# Editing a minibinder against an EAL domain-containing protein

The target is an EAL domain-containing protein from Gammaproteobacteria.

Target sequence: MRQSQGCVSINISGQSLGDGAFLDFVVDEIHAKKVDTELVCFEITETAAISDFTNALKFINTLKGYGCKFALDDFGSGLSSFGYLKNLPIDFIKIDGMFVKDILDDPVDLVLVEAITKVAHEIGVPTIAEFVENEAIEQKLKQIGVDYAQGYHIGYPEPWELD

Starting binder: MEMYKTKNNILVFKVYKDKNGKKVEVELTIPIKLLDEFKPVLRKLKNDKIDLFELISEVFEIFEESGLPPELKIYIIE

Predicted starting complex, target first:
Amino acid sequence: MRQSQGCVSINISGQSLGDGAFLDFVVDEIHAKKVDTELVCFEITETAAISDFTNALKFINTLKGYGCKFALDDFGSGLSSFGYLKNLPIDFIKIDGMFVKDILDDPVDLVLVEAITKVAHEIGVPTIAEFVENEAIEQKLKQIGVDYAQGYHIGYPEPWELD
Amino acid sequence: MEMYKTKNNILVFKVYKDKNGKKVEVELTIPIKLLDEFKPVLRKLKNDKIDLFELISEVFEIFEESGLPPELKIYIIE
Repeated sequence: MRQSQGCVSINISGQSLGDGAFLDFVVDEIHAKKVDTELVCFEITETAAISDFTNALKFINTLKGYGCKFALDDFGSGLSSFGYLKNLPIDFIKIDGMFVKDILDDPVDLVLVEAITKVAHEIGVPTIAEFVENEAIEQKLKQIGVDYAQGYHIGYPEPWELD
Repeated sequence: MEMYKTKNNILVFKVYKDKNGKKVEVELTIPIKLLDEFKPVLRKLKNDKIDLFELISEVFEIFEESGLPPELKIYIIE
């Protein structure tokens, strides 16, 4: 298991996902700025995608056609329709850090992470765990079969200035 | 623009209205090893001299030359 290889994530709301003018703007900017689209990952929620599935598919298919990646965020909120999920052409499923943080101590969170991973793999999609705080959690996630880890151990941040 | 230092990283936070008409929150995590490479980008960002997709493009150039992945998180706020 390793860190995610993408260096840019763009989190979009359901309003932006359904916004054709925003899609046109993104496409125009990708061309104008010569963006390396394979390093860009859009992140959307299951709820946002399901609420306007036709426009979500249009957004995803258009930008995937340019090489962008898509991750499904907040998976497992009890709205998991396998039929809808199976038809979303996403590249990753993100496991919420609130479950990941407690996998060593909370058997419910452990079962949730295992279940999310199994569902993702049944549809052929790799998983990303958030907030992987230490090596023990990372080793447990590897044992479960989680594909990527995302997160960092933040020391106490102190204000800083450019000069 | 707000900046913070941790043991290994510089954290940069900025909220602004981009030319797409949407409010954007930018979170940039820079490995300290790359700070010198990022200083021109940070000056542009501080002074509102760089738009969202220009920022993305410049971050990619630094990653490509260094092989060290910075992390850029963008939130499109409605």

All structures and binding outcomes here are predictions from modeled interfaces, not measurements.

1. Binder L11 grazes target P157, while binder E78 hydrogen-bonds to target S13 and S16 and rests against Q15. What does L11M + E78I do? The variant is predicted to bind much more weakly than the starting design, which remains the running best. No reliable pose emerges. Isoleucine's side chain cannot hydrogen-bond to serines, a plausible cost, though L11M may contribute.

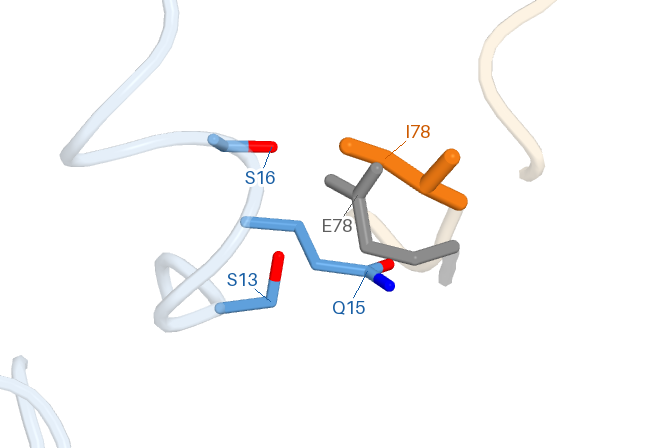
E78I beside target S13, Q15 and S16, with the old side chain gray, the new one orange and target residues blue. These views use one predicted model apiece and draw its polar contacts as dashes; some don't hold up in repeat predictions, and the text doesn't count them.

2. Binder E54 lies against target K33, and binder I74 packs on target I10 while its backbone pairs with S9 and N11. How does E54Q + I74T fare? Predicted binding is far weaker, and both edits are dropped. Q54 has no steady partner, and T74 keeps only a hydrogen bond to the target's N11 backbone. Small, polar threonine probably supports the strand pairing poorly, but losing the negative charge near K33 could also matter.

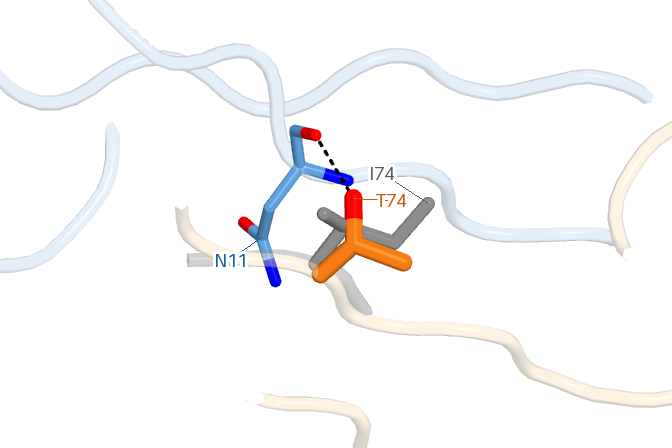
I74T near target N11, with the old binder laid onto the new pose.

3. Binder R43 brushes target L162 and D163, and E54 and E78 retain their original partners. What follows from R43K + E54D + E78L? This variant is also predicted to bind much more weakly and is discarded. K43 still brushes target L162, and D54 gains a salt bridge to K33, but L78 touches only Q15. Binder L72 also loses its backbone bond to target C7. The missing serine hydrogen bonds may outweigh the new salt bridge.

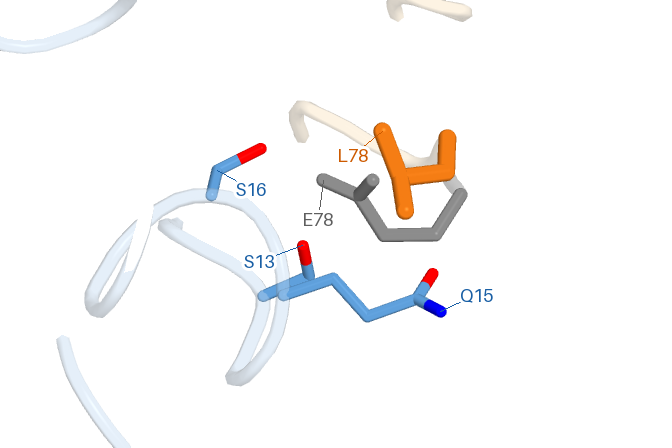
E78L with target S13, Q15 and S16.

4. Binder L42 contacts target L162, binder F53 sits on target F25, V26 and E29, and binder E71 skims target C7. Does L42D + F53L + E71A help? Much weaker binding is predicted, so the starting design stays. The complex cannot be placed with confidence. Aspartate puts a charge against a hydrophobic partner, and leucine covers less surface than phenylalanine; either could be responsible.

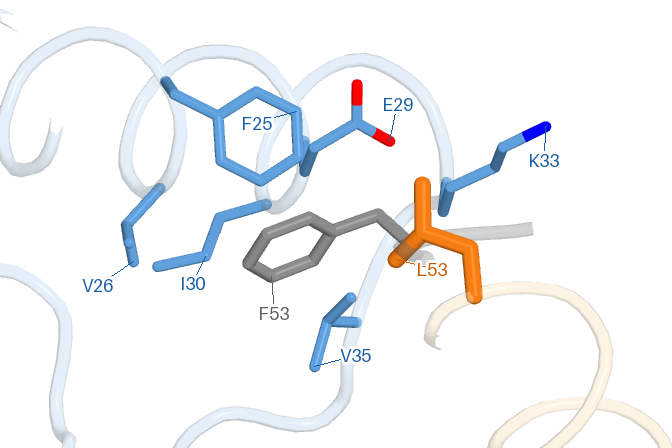
F53L among target F25, V26, E29, I30, K33 and V35.

5. Binder T6 touches target I154 and P157. Binder K22 hydrogen-bonds to target S16, forms a salt bridge with D19 and leans on F22. What comes of T6I + K22L? The pair is predicted to bind more tightly and becomes the running best. I6 spreads across target I154, G155, Y156 and P157, while L22 lies on target F22 and F25. Binder F53 also reaches target I10. Better nonpolar coverage seems to repay the lost polar bonds, although neither edit is tested alone.

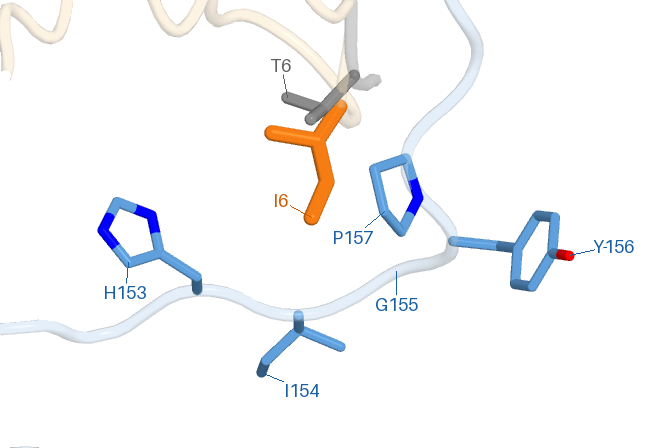
T6I against target H153, I154, G155, Y156 and P157.

6. Binder I10 rests on target W160, and binder F60 fills a patch formed by target C7, V8, V35, D36, L39 and V40. How does I10R + F60W compare? It is predicted to bind far more weakly, and the round 5 design stands. No trustworthy pose is found. Arginine replaces a hydrophobic contact with a charged side chain, and tryptophan may be too bulky for the patch.

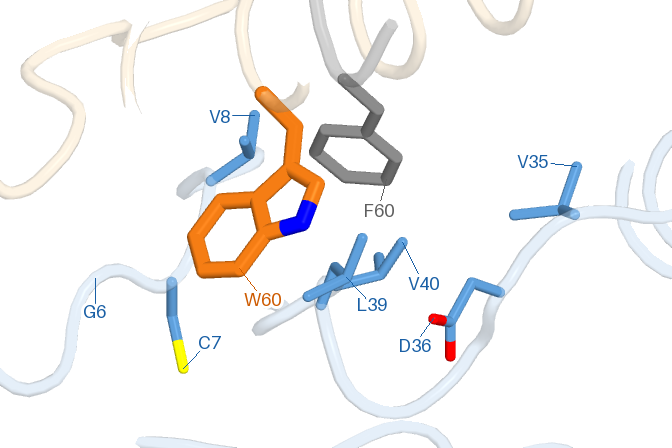
F60W with target G6, C7, V8, V35, D36, L39 and V40.

7. Binder Y4 lies along target P157, E158 and P159, binder K7 touches target I154, and binder F53 covers target I10, F25, V26 and E29. What about Y4M + K7I + F53W? Predicted binding weakens sharply, and nothing is kept. The pose is too uncertain to interpret. Possible causes include removing a ring that suits prolines and crowding the site around binder position 53.

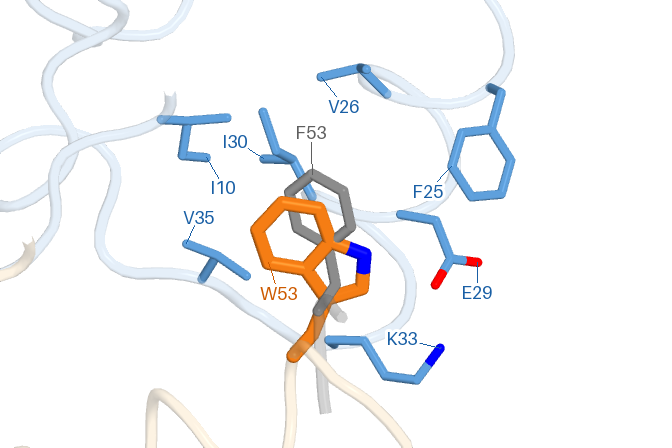
F53W with target I10, F25, V26, E29, I30, K33 and V35, the variant laid onto the earlier design's pose.

8. Binder Y4 is on the target's prolines, binder F60 on the V8 and L39 patch, and binder I74 on target I10. Where does Y4F + F60V + I74R lead? It leads to much weaker predicted binding and is rejected. With no dependable pose, only chemistry offers clues: valine may underfill the patch, and arginine brings charge to a nonpolar contact. Y4F, which keeps the ring, is the mildest change.

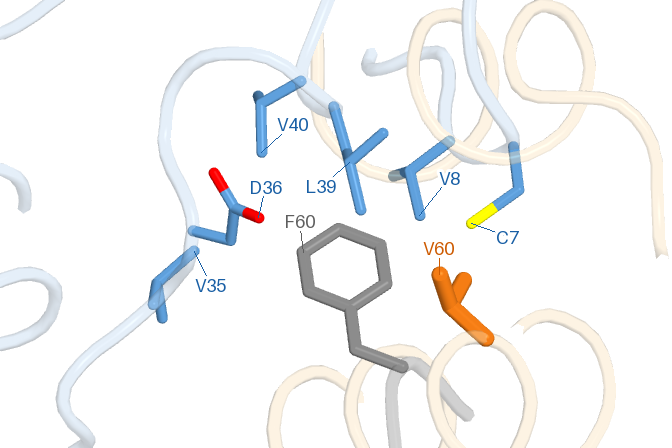
F60V with target C7, V8, V35, D36, L39 and V40, the variant laid onto the earlier design's pose.

9. Besides Y4 on the prolines, the binder has K39 grazing target L162 and D163, and F63 against target L39. What does Y4V + K39Q + F63Q yield? The variant is expected to bind far more weakly, leaving the running best unchanged. Its placement is unresolved. Two aromatic side chains disappear together, so lost packing is a reasonable guess.

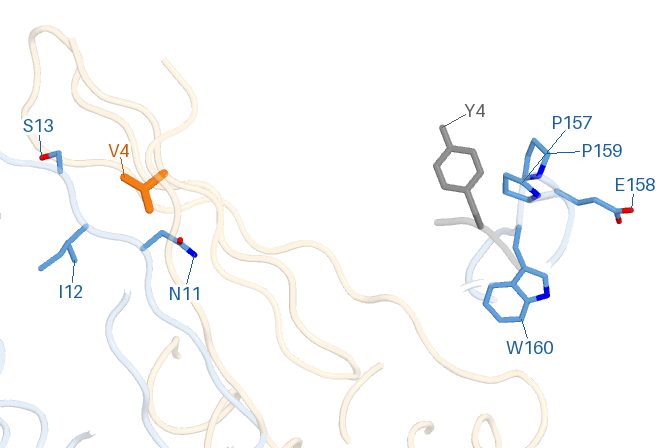
Y4V with target N11, I12, S13, P157, E158, P159 and W160, the variant laid onto the earlier design's pose.

10. Binder I6 covers target I154 through P157, and binder N20 touches target F25. How does I6Q + N20D turn out? Binding is predicted to be much weaker, and neither edit survives. No convincing complex forms. Glutamine probably suits this surface less well than the branched threonine or isoleucine, and aspartate adds charge beside an aromatic ring.

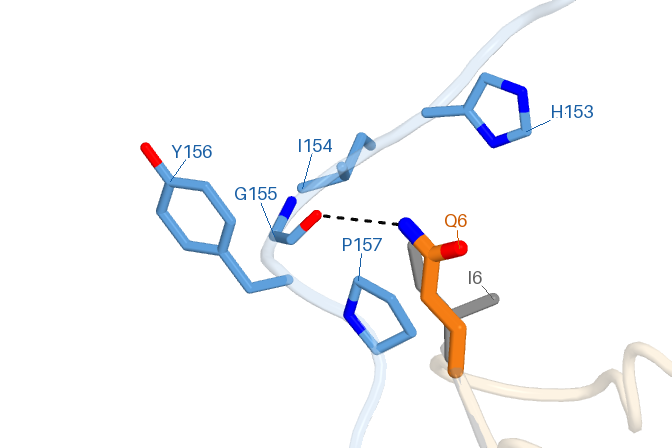
I6Q with target H153, I154, G155, Y156 and P157.

11. Binder L35 touches target W160, binder I56 touches target V8, and binder I76 packs on target I10 and F22 while pairing with the N11 backbone. What happens with L35A + I56L + I76M? Far weaker binding is predicted, so the edits are set aside. The binder shifts: A35 still meets target W160 and L56 adds V35 and V40, but M76 leaves its partners for Y148. The added contacts apparently cannot make up for a displaced strand, though which edit moves it is unclear.

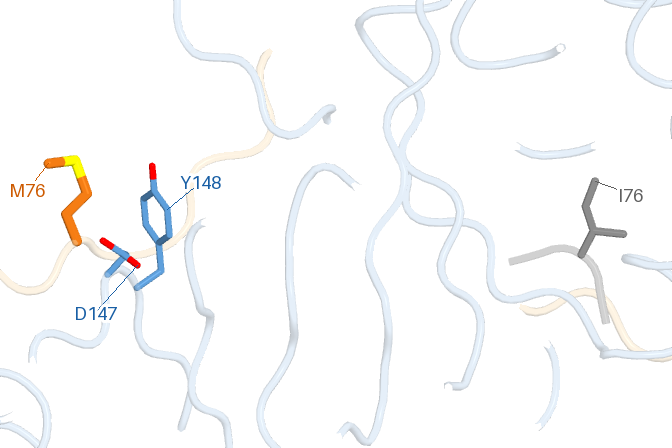
I76M near target D147 and Y148, with the old binder laid onto the new pose.

12. Binder L22 lies on target F22 and F25, binder F63 on target L39, and binder Y75 on target N11. What is the effect of L22I + F63L + Y75P? The design is predicted to bind much more weakly and is not kept. Its pose is uncertain. Proline is the chief suspect, since it lacks a backbone NH and tends to distort strands, here between binder I74 and I76, which pair with the target.

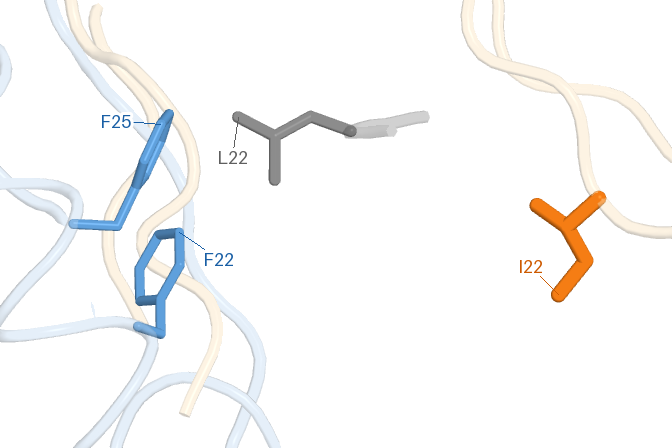
L22I with target F22 and F25, the variant laid onto the earlier design's pose.

13. Binder F60 occupies the V8 and L39 patch on the target, binder E64 sits near the like-charged target D36, and binder E78 has no steady partner in the running best. What does F60I + E64K + E78Q bring? Tighter binding is predicted, and all three edits join the running best. I60 touches just target V8 and L39. K64 forms a salt bridge with target D36 and packs on L39, while Q78 hydrogen-bonds to target S16. Turning repulsion into attraction and regaining a serine bond probably help; isoleucine may merely be tolerated.

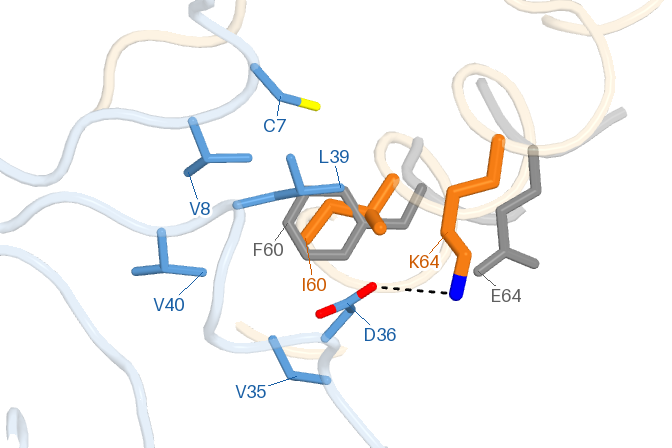
F60I + E64K with target C7, V8, V35, D36, L39 and V40.

14. Binder Y4 contacts target P157 through P159, binder L35 contacts target W160, and binder P70 skirts target G6 and C7. How does Y4F + L35M + P70Q perform? Predicted binding is about the same, so the round 13 design stays. F4 holds target P157 and E158, M35 only grazes W160 and L162, and Q70 skims Q3 and C7. The tyrosine hydroxyl looks dispensable, which suggests that the other edits caused round 8's loss.

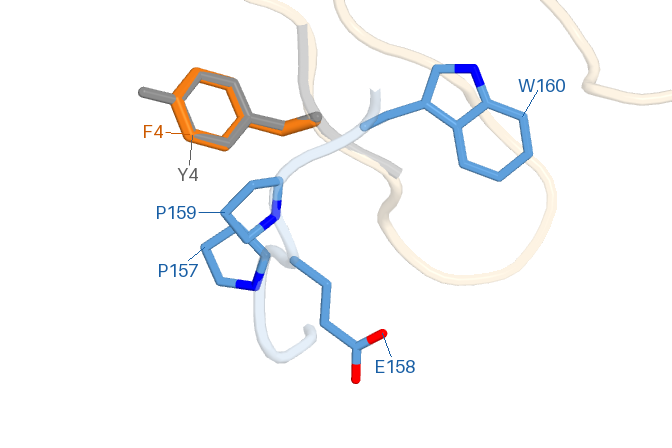
Y4F along target P157, E158, P159 and W160.

15. Binder I60 sits on target V8 and L39, binder E71 brushes target C7, and binder I76 packs on target I10 and F22. What results from I60W + E71D + I76L? The variant is predicted to bind far more weakly and is dropped. D71 still brushes target C7, and L76 keeps its packing and N11 pairing while adding I12. W60, however, leaves target V8 and lies on D36 and L39, both of which binder K64 loses. Tryptophan probably crowds out the lysine, consistent with the poor fit suspected in round 6.

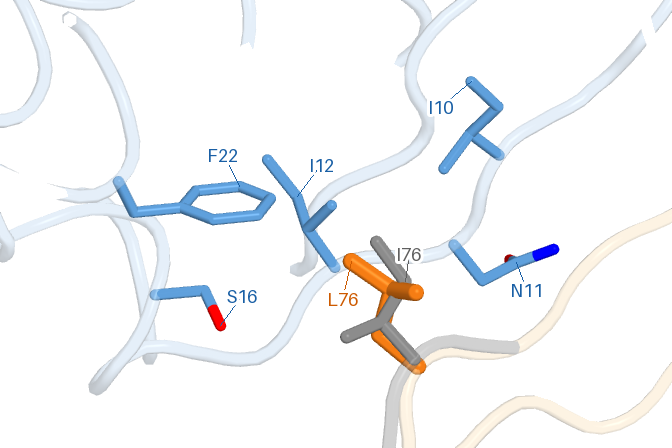
I76L with target I10, N11, I12, S16 and F22.

The best design overall comes from round 13 and carries T6I + K22L + F60I + E64K + E78Q. It has a confidently modeled interface and is predicted to bind much more tightly than the start.

Final binder: MEMYKIKNNILVFKVYKDKNGLKVEVELTIPIKLLDEFKPVLRKLKNDKIDLFELISEVIEIFKESGLPPELKIYIIQ

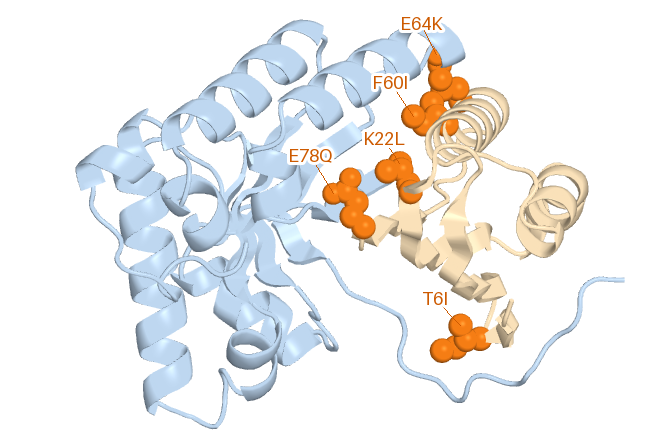
The whole final complex, with the target pale blue, the binder pale orange and side chains that differ from the start as orange spheres.

What does this target want? Since edits always come in groups, individual preferences are inferences. The predictions favor two backbone pairings: binder L72, I74 and I76 along target S9 and N11, and binder M3 and K5 along target W160 and E158. Around these, they favor an aromatic ring at binder position 4 for the target's prolines, isoleucine at 6 for I154 and P157, and hydrophobic residues at 10, 35 and 42 for W160 and L162. Leucine at binder position 22 and phenylalanine at 53 suit target F25, while isoleucine or phenylalanine at 60 suits V8 and L39.

Among polar contacts, the predictions favor lysine at binder position 64, opposite target D36, and a hydrogen-bonding side chain such as glutamine at 78, near target S16. They disfavor variants with tryptophan at binder positions 53 or 60, proline in the pairing strand, nonpolar residues at 78, or polar and charged replacements for the hydrophobic residues at 10, 42 and 74.